The target is CLV25_10525, a UPF0102 protein from Rikenellaceae, and the sequence used here may cover only one domain of it.

Target sequence: MNELGAKGEELAILYLRTNGFKVLFTNWRYGHKEVDIIAEKNNVLHFVEVKARSQFYLDEPKLAVVRKKQNNIIIAADAFMQQRNDGREASFDIVSIVFYKNHHELEFIENAFEPNF

Starting binder, a helical minibinder of 88 residues: MAEAARSVLAAFLQLLQYRGESPEEYARKTRKVIAEARALLKRYDARFGGEGEAEEIEAGLGEEGREKYRELRENAKLIRKLIEIFAQ

In silico complex, binder last:
């Protein structure tokens, strides 16, 4: 994980814990798939992707690449829940962070993506 | 001390919600939050800072006290990282 990614995770943890989430795991792995943060709030499991970039990052990944990453998170989340026989509702969230020269910005997008059946 | 740590975390979160109206104002608020965070960590380290003391501290607490102590310890770890992120 690069330096911006590590900083982004800490800011995401700050947001989540300050907003009533209990962080259960960070960087949870299922094979080669990874979920950045797994948290819970109000009996819902939250599988959170952290996207961190500097203000000078101009390129956005192609939609197919984005959807492939999201599908991998969904597969990992399913494995997490099956291993624990956990029947709670799942939410797939994004925390987006932009690092500027003088400040940083964070956006939380709850239910940002869903399983594609 | 647990409430003070939560207050420091809330202050860092407000910096992330800052609209950027003035670089000088943002910098001043950031320095104030960092100073408060460092003061808290100094008190935390003075009371809880020995290596290996976590087990001994927890052993002297009931279940509710252990939960509060663990939360404070995790918040202190996060506050250290936030100082690094926000310091220039």
């Amino acid at each position: 994980m690069n330096e911006l990614g590590a900083k982004g995770e800490e800011l995401a943890i700050l947001y989540l814990r300050t907003n009533g989430f209990k962080v259960l795991f960070t960087n949870w792995r299922y094979g080669h798939k990874e979920v950045d943060i797994i948290a819970e709030k109000n009996n819902v499991l939250h599988f959170v992707e952290v996207k961190a970039r500097s203000q000078f990052y101009l390129d956005e990944p192609k939609l197919a690449v984005v959807r492939k990453k999201q599908n991998n998170i969904i597969i990992a989340a399913d494995a997490f829940m099956q291993q624990r026989n956990d029947g709670r509702e799942a939410s797939f969230d994004i925390v987006s962070i932009v690092f500027y020269k003088n400040h940083h910005e964070l956006e939380f997008i709850e239910n940002a993506f869903e399983p594609n059946f | 001390m647990a409430e003070a740590a939560r207050s420091v975390l809330a202050a860092f979160l407000q910096l992330l919600q800052y609209r950027g109206e003035s670089p000088e104002e943002y910098a001043r608020k950031t320095r104030k939050v960092i100073a408060e965070a460092r003061a808290l960590l100094k008190r935390y380290d003075a009371r809880f800072g020995g290596e290996g003391e976590a087990e001994e501290i927890e052993a002297g607490l009931g279940e509710e006290g252990r939960e509060k102590y663990r939360e404070l310890r995790e918040n202190a770890k996060l506050i250290r990282k936030l100082i690094e992120i926000f310091a220039q």

The site combines a helical stretch of the target, from Lys7 to Asn19, with a loop and strand running from Asn102 to Leu106. It offers hydrophobic side chains such as Leu11, Leu14 and Tyr15, alongside charged ones such as Glu10 and Arg17. The binder meets it mainly with its first and fourth helices. All structures and binding effects here are computed from models, and none is measured.

With Leu16→Phe, the binder is predicted to bind the target far less readily. The original leucine, in the first helix, packs against target Leu11, His104 and Leu106, whereas the variant has no reliably modelled binding position. A rigid aromatic ring is probably a poor fit for this spot between the target's helix and strand.

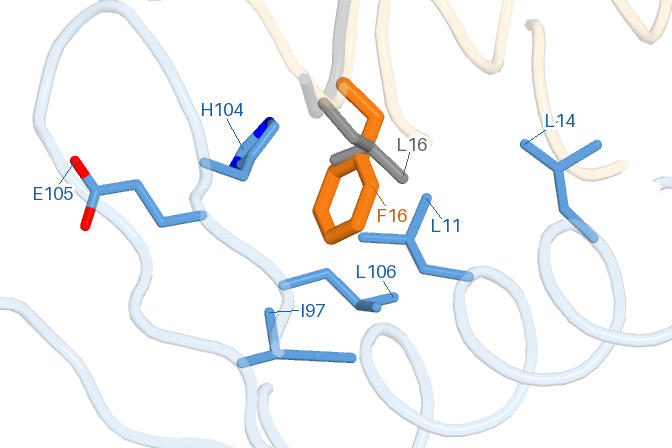
Leu16→Phe near target Leu11, His104 and Leu106, with the old side chain gray, the new one orange and target residues blue. Only one of the repeated predictions is pictured each time, with dashes for its possible hydrogen bonds; only those that persist from model to model count as bonds in the text.

For Leu40→Phe, the prediction is essentially no effect on binding. This position in the binder's second helix makes no consistent contact with the target as either residue, so the extra bulk has nothing there to grip or bump into.

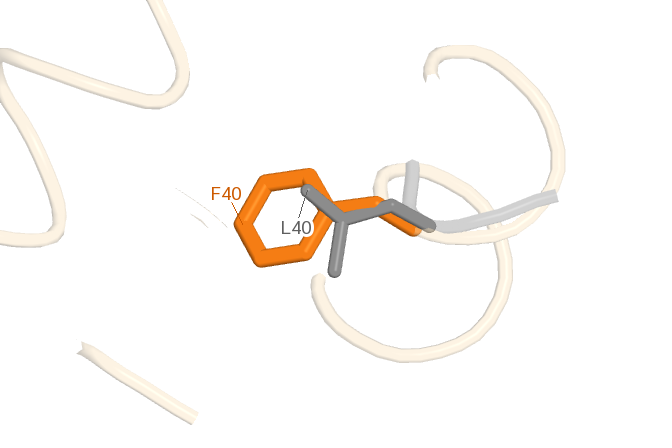
Leu40→Phe, with no target residue close enough to be drawn.

Lys81→Met is predicted to reduce affinity. The lysine, in the binder's fourth helix, both lies against target Glu10 and forms a salt bridge with it. Methionine keeps the packing but has no charge, which suggests that the ion pair contributes something a nonpolar chain alone cannot.

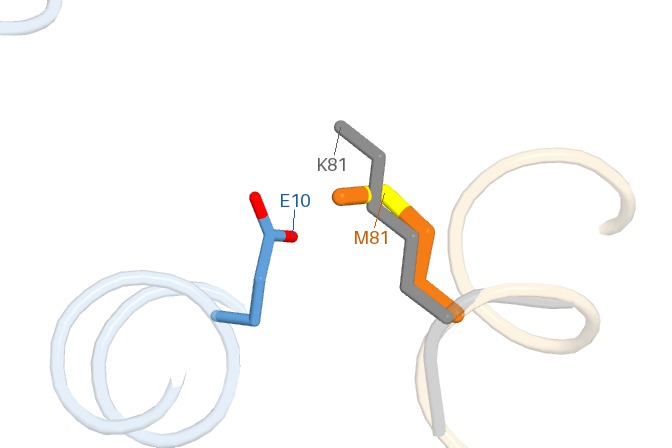
Lys81→Met beside target Glu10.

In the Leu15→Asp variant, the modelled hold on the target is much weaker. Binder Leu15 only grazes target His104, yet with aspartate no convincing complex emerges. So small a contact hardly explains the result. Aspartate is charged and a poor helix former, so it may unsettle the first helix or its packing within the binder.

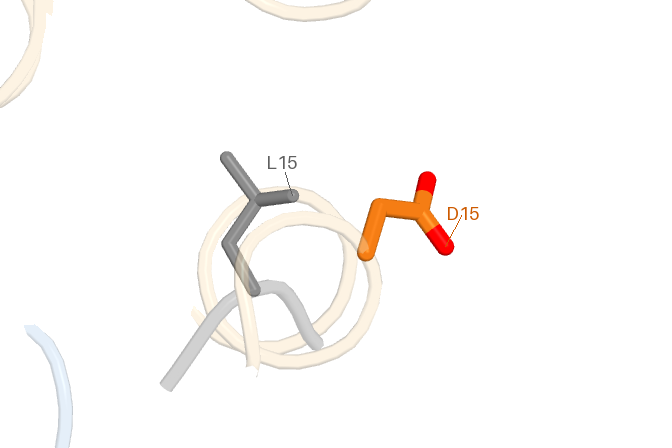
Leu15→Asp laid onto the earlier design's pose, with no target residue near enough to show.

With Leu82→Phe, the predicted hold loosens sharply. The leucine, in the fourth helix, rests on target Leu14. Phenylalanine keeps that contact and reaches target Thr18, but the binder shifts. Its Leu9 and Leu13 both leave target Leu14, with Leu9 moving onto Thr18. Binder Leu16 trades target Leu11 for Tyr15 and gains a backbone hydrogen bond to Leu106. The ring seems to push the first helix out of place, at a cost the new contacts do not repay.

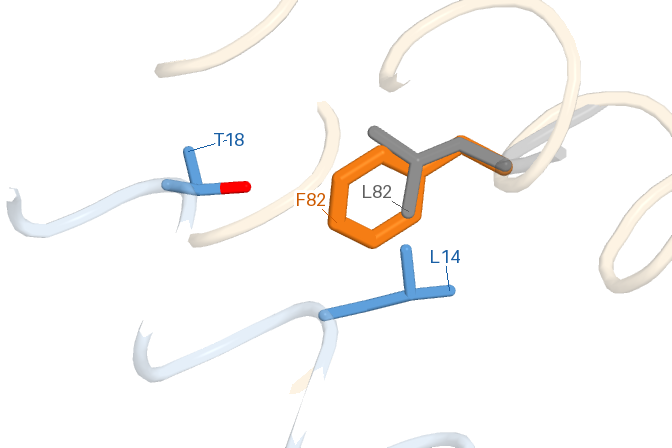
Leu82→Phe with target Leu14 and Thr18, the old binder laid onto the new pose.

The Leu9→Ile variant is modelled as a much weaker binder. Leu9, in the first helix, sits against target Leu14, and with isoleucine the binder cannot be placed with confidence. The two residues are the same size, so shape is the likely issue: isoleucine branches right next to the backbone, which changes its reach and is somewhat less comfortable in a helix.

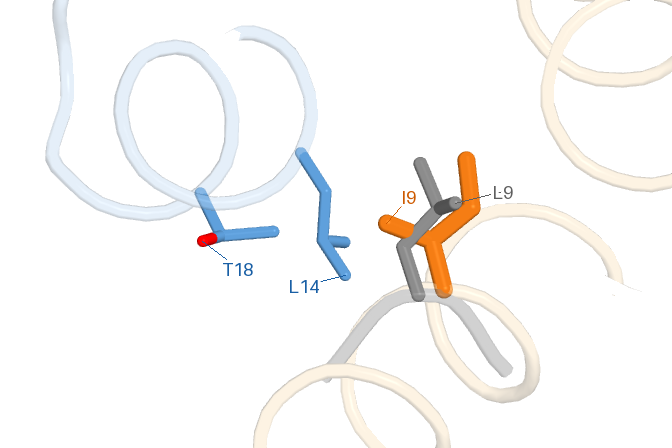
Leu9→Ile near target Leu14 and Thr18.

After Phe12→Leu, the binder is expected to engage the target far less readily. The phenylalanine only brushes target Leu14 in the starting design, but the variant has no dependable bound arrangement. That light contact says little about why. The large ring may also support the binder's own helix packing.

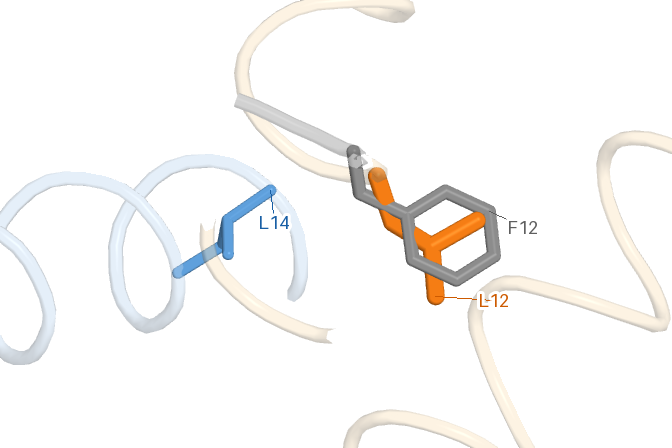
Phe12→Leu laid onto the earlier design's pose, beside target Leu14.

The call on Lys81→Arg is that predicted binding stays about the same. Arginine reproduces both the packing and the salt bridge with target Glu10. Taken with the methionine result, this points to positive charge as the useful feature, with either basic residue able to supply it. The starting sequence remains the best design so far.

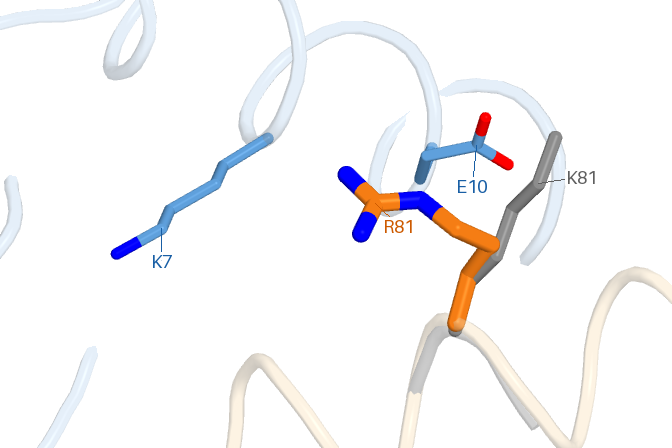
Lys81→Arg with target Lys7 and Glu10.

In the modelled complex, Leu82→Ile is an affinity-enhancing substitution. Where leucine contacts only target Leu14, isoleucine packs against Glu10, Leu11 and Leu14, although binder Phe86 loses its contact with Leu11. The branched shape appears to fit this face of the target helix without the bulk of phenylalanine. The same swap fares badly at position 9, so its value depends on the local geometry. Ile82 is carried forward into the best design so far.

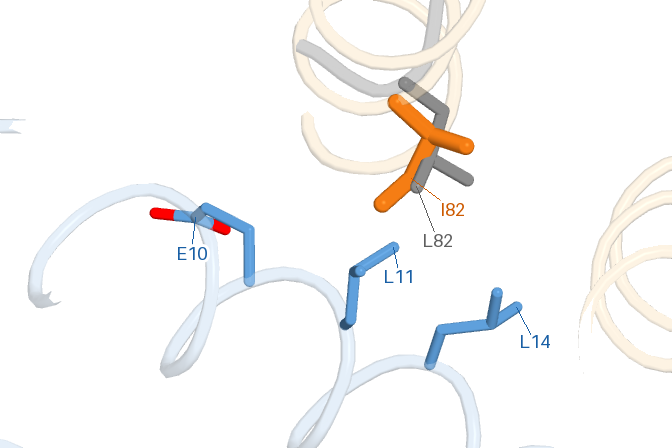
Leu82→Ile among target Glu10, Leu11 and Leu14.

In the Glu71→Asp variant, built on that design, the computed hold on the target is stronger. The glutamate, in the fourth helix, has no lasting target contact, while aspartate forms a salt bridge with target Arg17. Both carry the same charge, so the shorter, less flexible side chain presumably places its carboxylate better. Asp71 joins Ile82 in the best design so far.

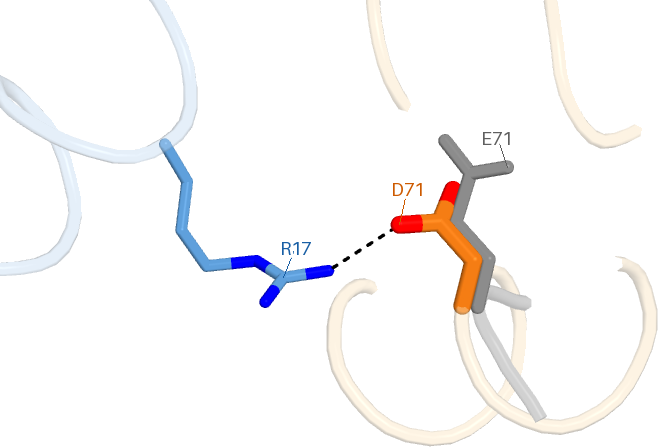
Glu71→Asp beside target Arg17.

With Leu13→Met, the predicted hold is roughly unchanged. In the best design so far, binder Leu13 lies against target Tyr15 and Thr18, and methionine instead touches Leu14 and Tyr15. One nonpolar contact replaces another in what looks like an even trade, and leucine stays.

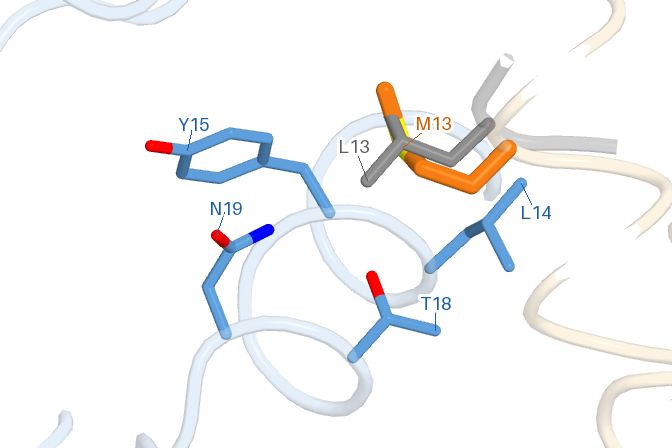
Leu13→Met near target Leu14, Tyr15, Thr18 and Asn19.

The Tyr26→Leu variant is modelled as much the same binder. Either side chain, projecting from the second helix, packs against His103 in the target's loop. Neither the aromatic ring nor its hydroxyl seems to be needed, and the substitution is not kept.

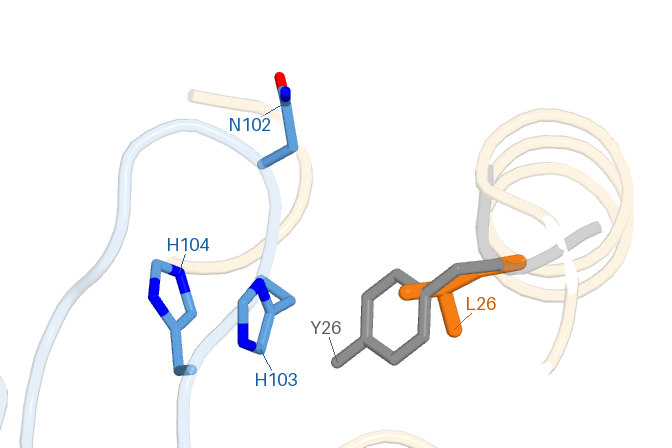
Tyr26→Leu beside target Asn102, His103 and His104.

With Phe12→Gln, the binder is predicted to bind far less readily. In the best design so far, Phe12 packs properly against target Leu14, while the glutamine variant yields no trustworthy complex. A flexible, polar amide is probably a poor stand-in for a broad hydrophobic ring, both against that leucine and within the binder.

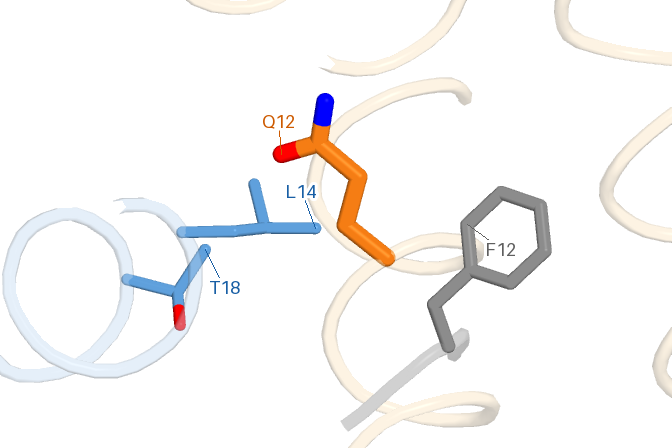
Phe12→Gln near target Leu14 and Thr18.

For Arg47→Glu, the prediction is no appreciable effect on binding. The charge is reversed, but neither residue at this second-helix position keeps up any contact with the target. Arginine is retained.

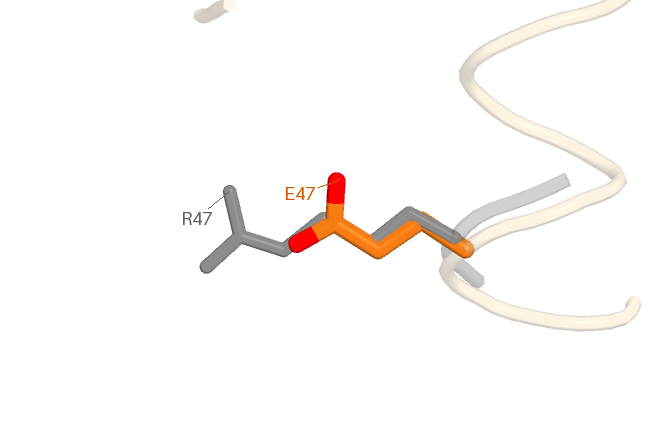
Arg47→Glu, with no target residue within drawing range.

Tyr26→Pro comes out as roughly neutral for predicted affinity. Proline gives up the contact with target His103, and binder Phe12 loses its packing on target Leu14, while binder Arg19 gains a hydrogen bond to the backbone of target Leu106. These changes may offset one another. Proline often disrupts helices, but position 26 evidently accepts it. The best design so far keeps tyrosine.

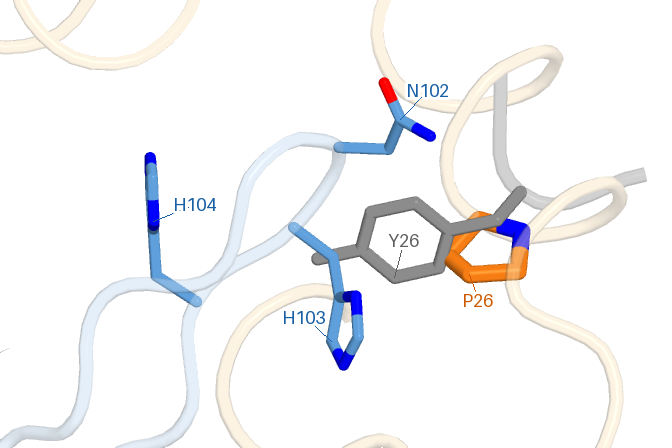
Tyr26→Pro with target Asn102, His103 and His104.

In the Phe12→His variant, the predicted hold on the target is much weaker. Histidine keeps a ring, but a smaller and more polar one, and it only skims target Leu14. Since leucine and glutamine also do badly here, the position seems to need size and hydrophobicity together. The Leu14 contact is unlikely to be the whole story, because the Tyr26→Pro variant loses it with no clear penalty.

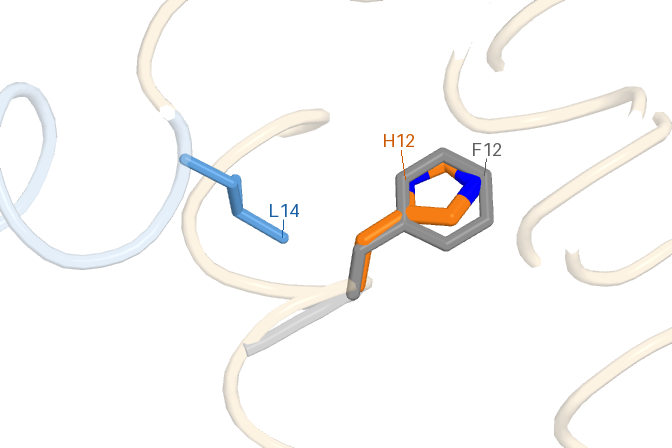
Phe12→His beside target Leu14.

The best design overall is Glu71→Asp/Leu82→Ile, which has a confidently modelled interface and is predicted to bind better than the starting design.

Final sequence: MAEAARSVLAAFLQLLQYRGESPEEYARKTRKVIAEARALLKRYDARFGGEGEAEEIEAGLGEEGREKYRDLRENAKLIRKIIEIFAQ

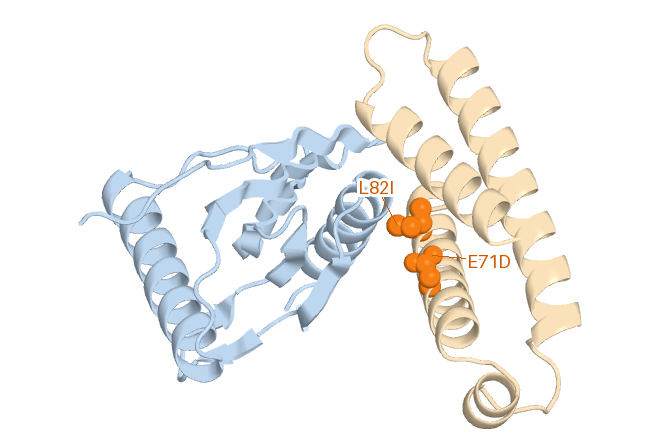
The whole final complex, with the target pale blue, the binder pale orange and the side chains that differ from the start shown as orange spheres.

For this target, the predictions favor a closely fitted hydrophobic patch centered on its Leu14 and Leu11. Binder Leu9, Phe12, Leu78 and Ile82 gather around target Leu14, while binder Leu16, Ile82 and Ile85 cover target Leu11. Binder Leu16 also packs against target His104 and Leu106 and makes a backbone hydrogen bond to the latter. Among the residues tried, the preferences are leucine at 9 and 16, phenylalanine at 12 and isoleucine at 82, with either leucine or methionine at 13.

Around that patch, they favor complementary charges: lysine or arginine at binder position 81 for target Glu10, and aspartate at 71 for target Arg17. In the final model, binder Asn75 also hydrogen bonds to target Arg17 and binder Arg19 pairs with target Glu105, though neither was varied. Binder positions 26, 40 and 47 tolerate the substitutions tried but gain nothing from them.

The changes predicted to hurt, and so the ones to avoid, are phenylalanine at 16 or 82, isoleucine at 9, a smaller or more polar residue at 12, aspartate at 15, and loss of the positive charge at 81.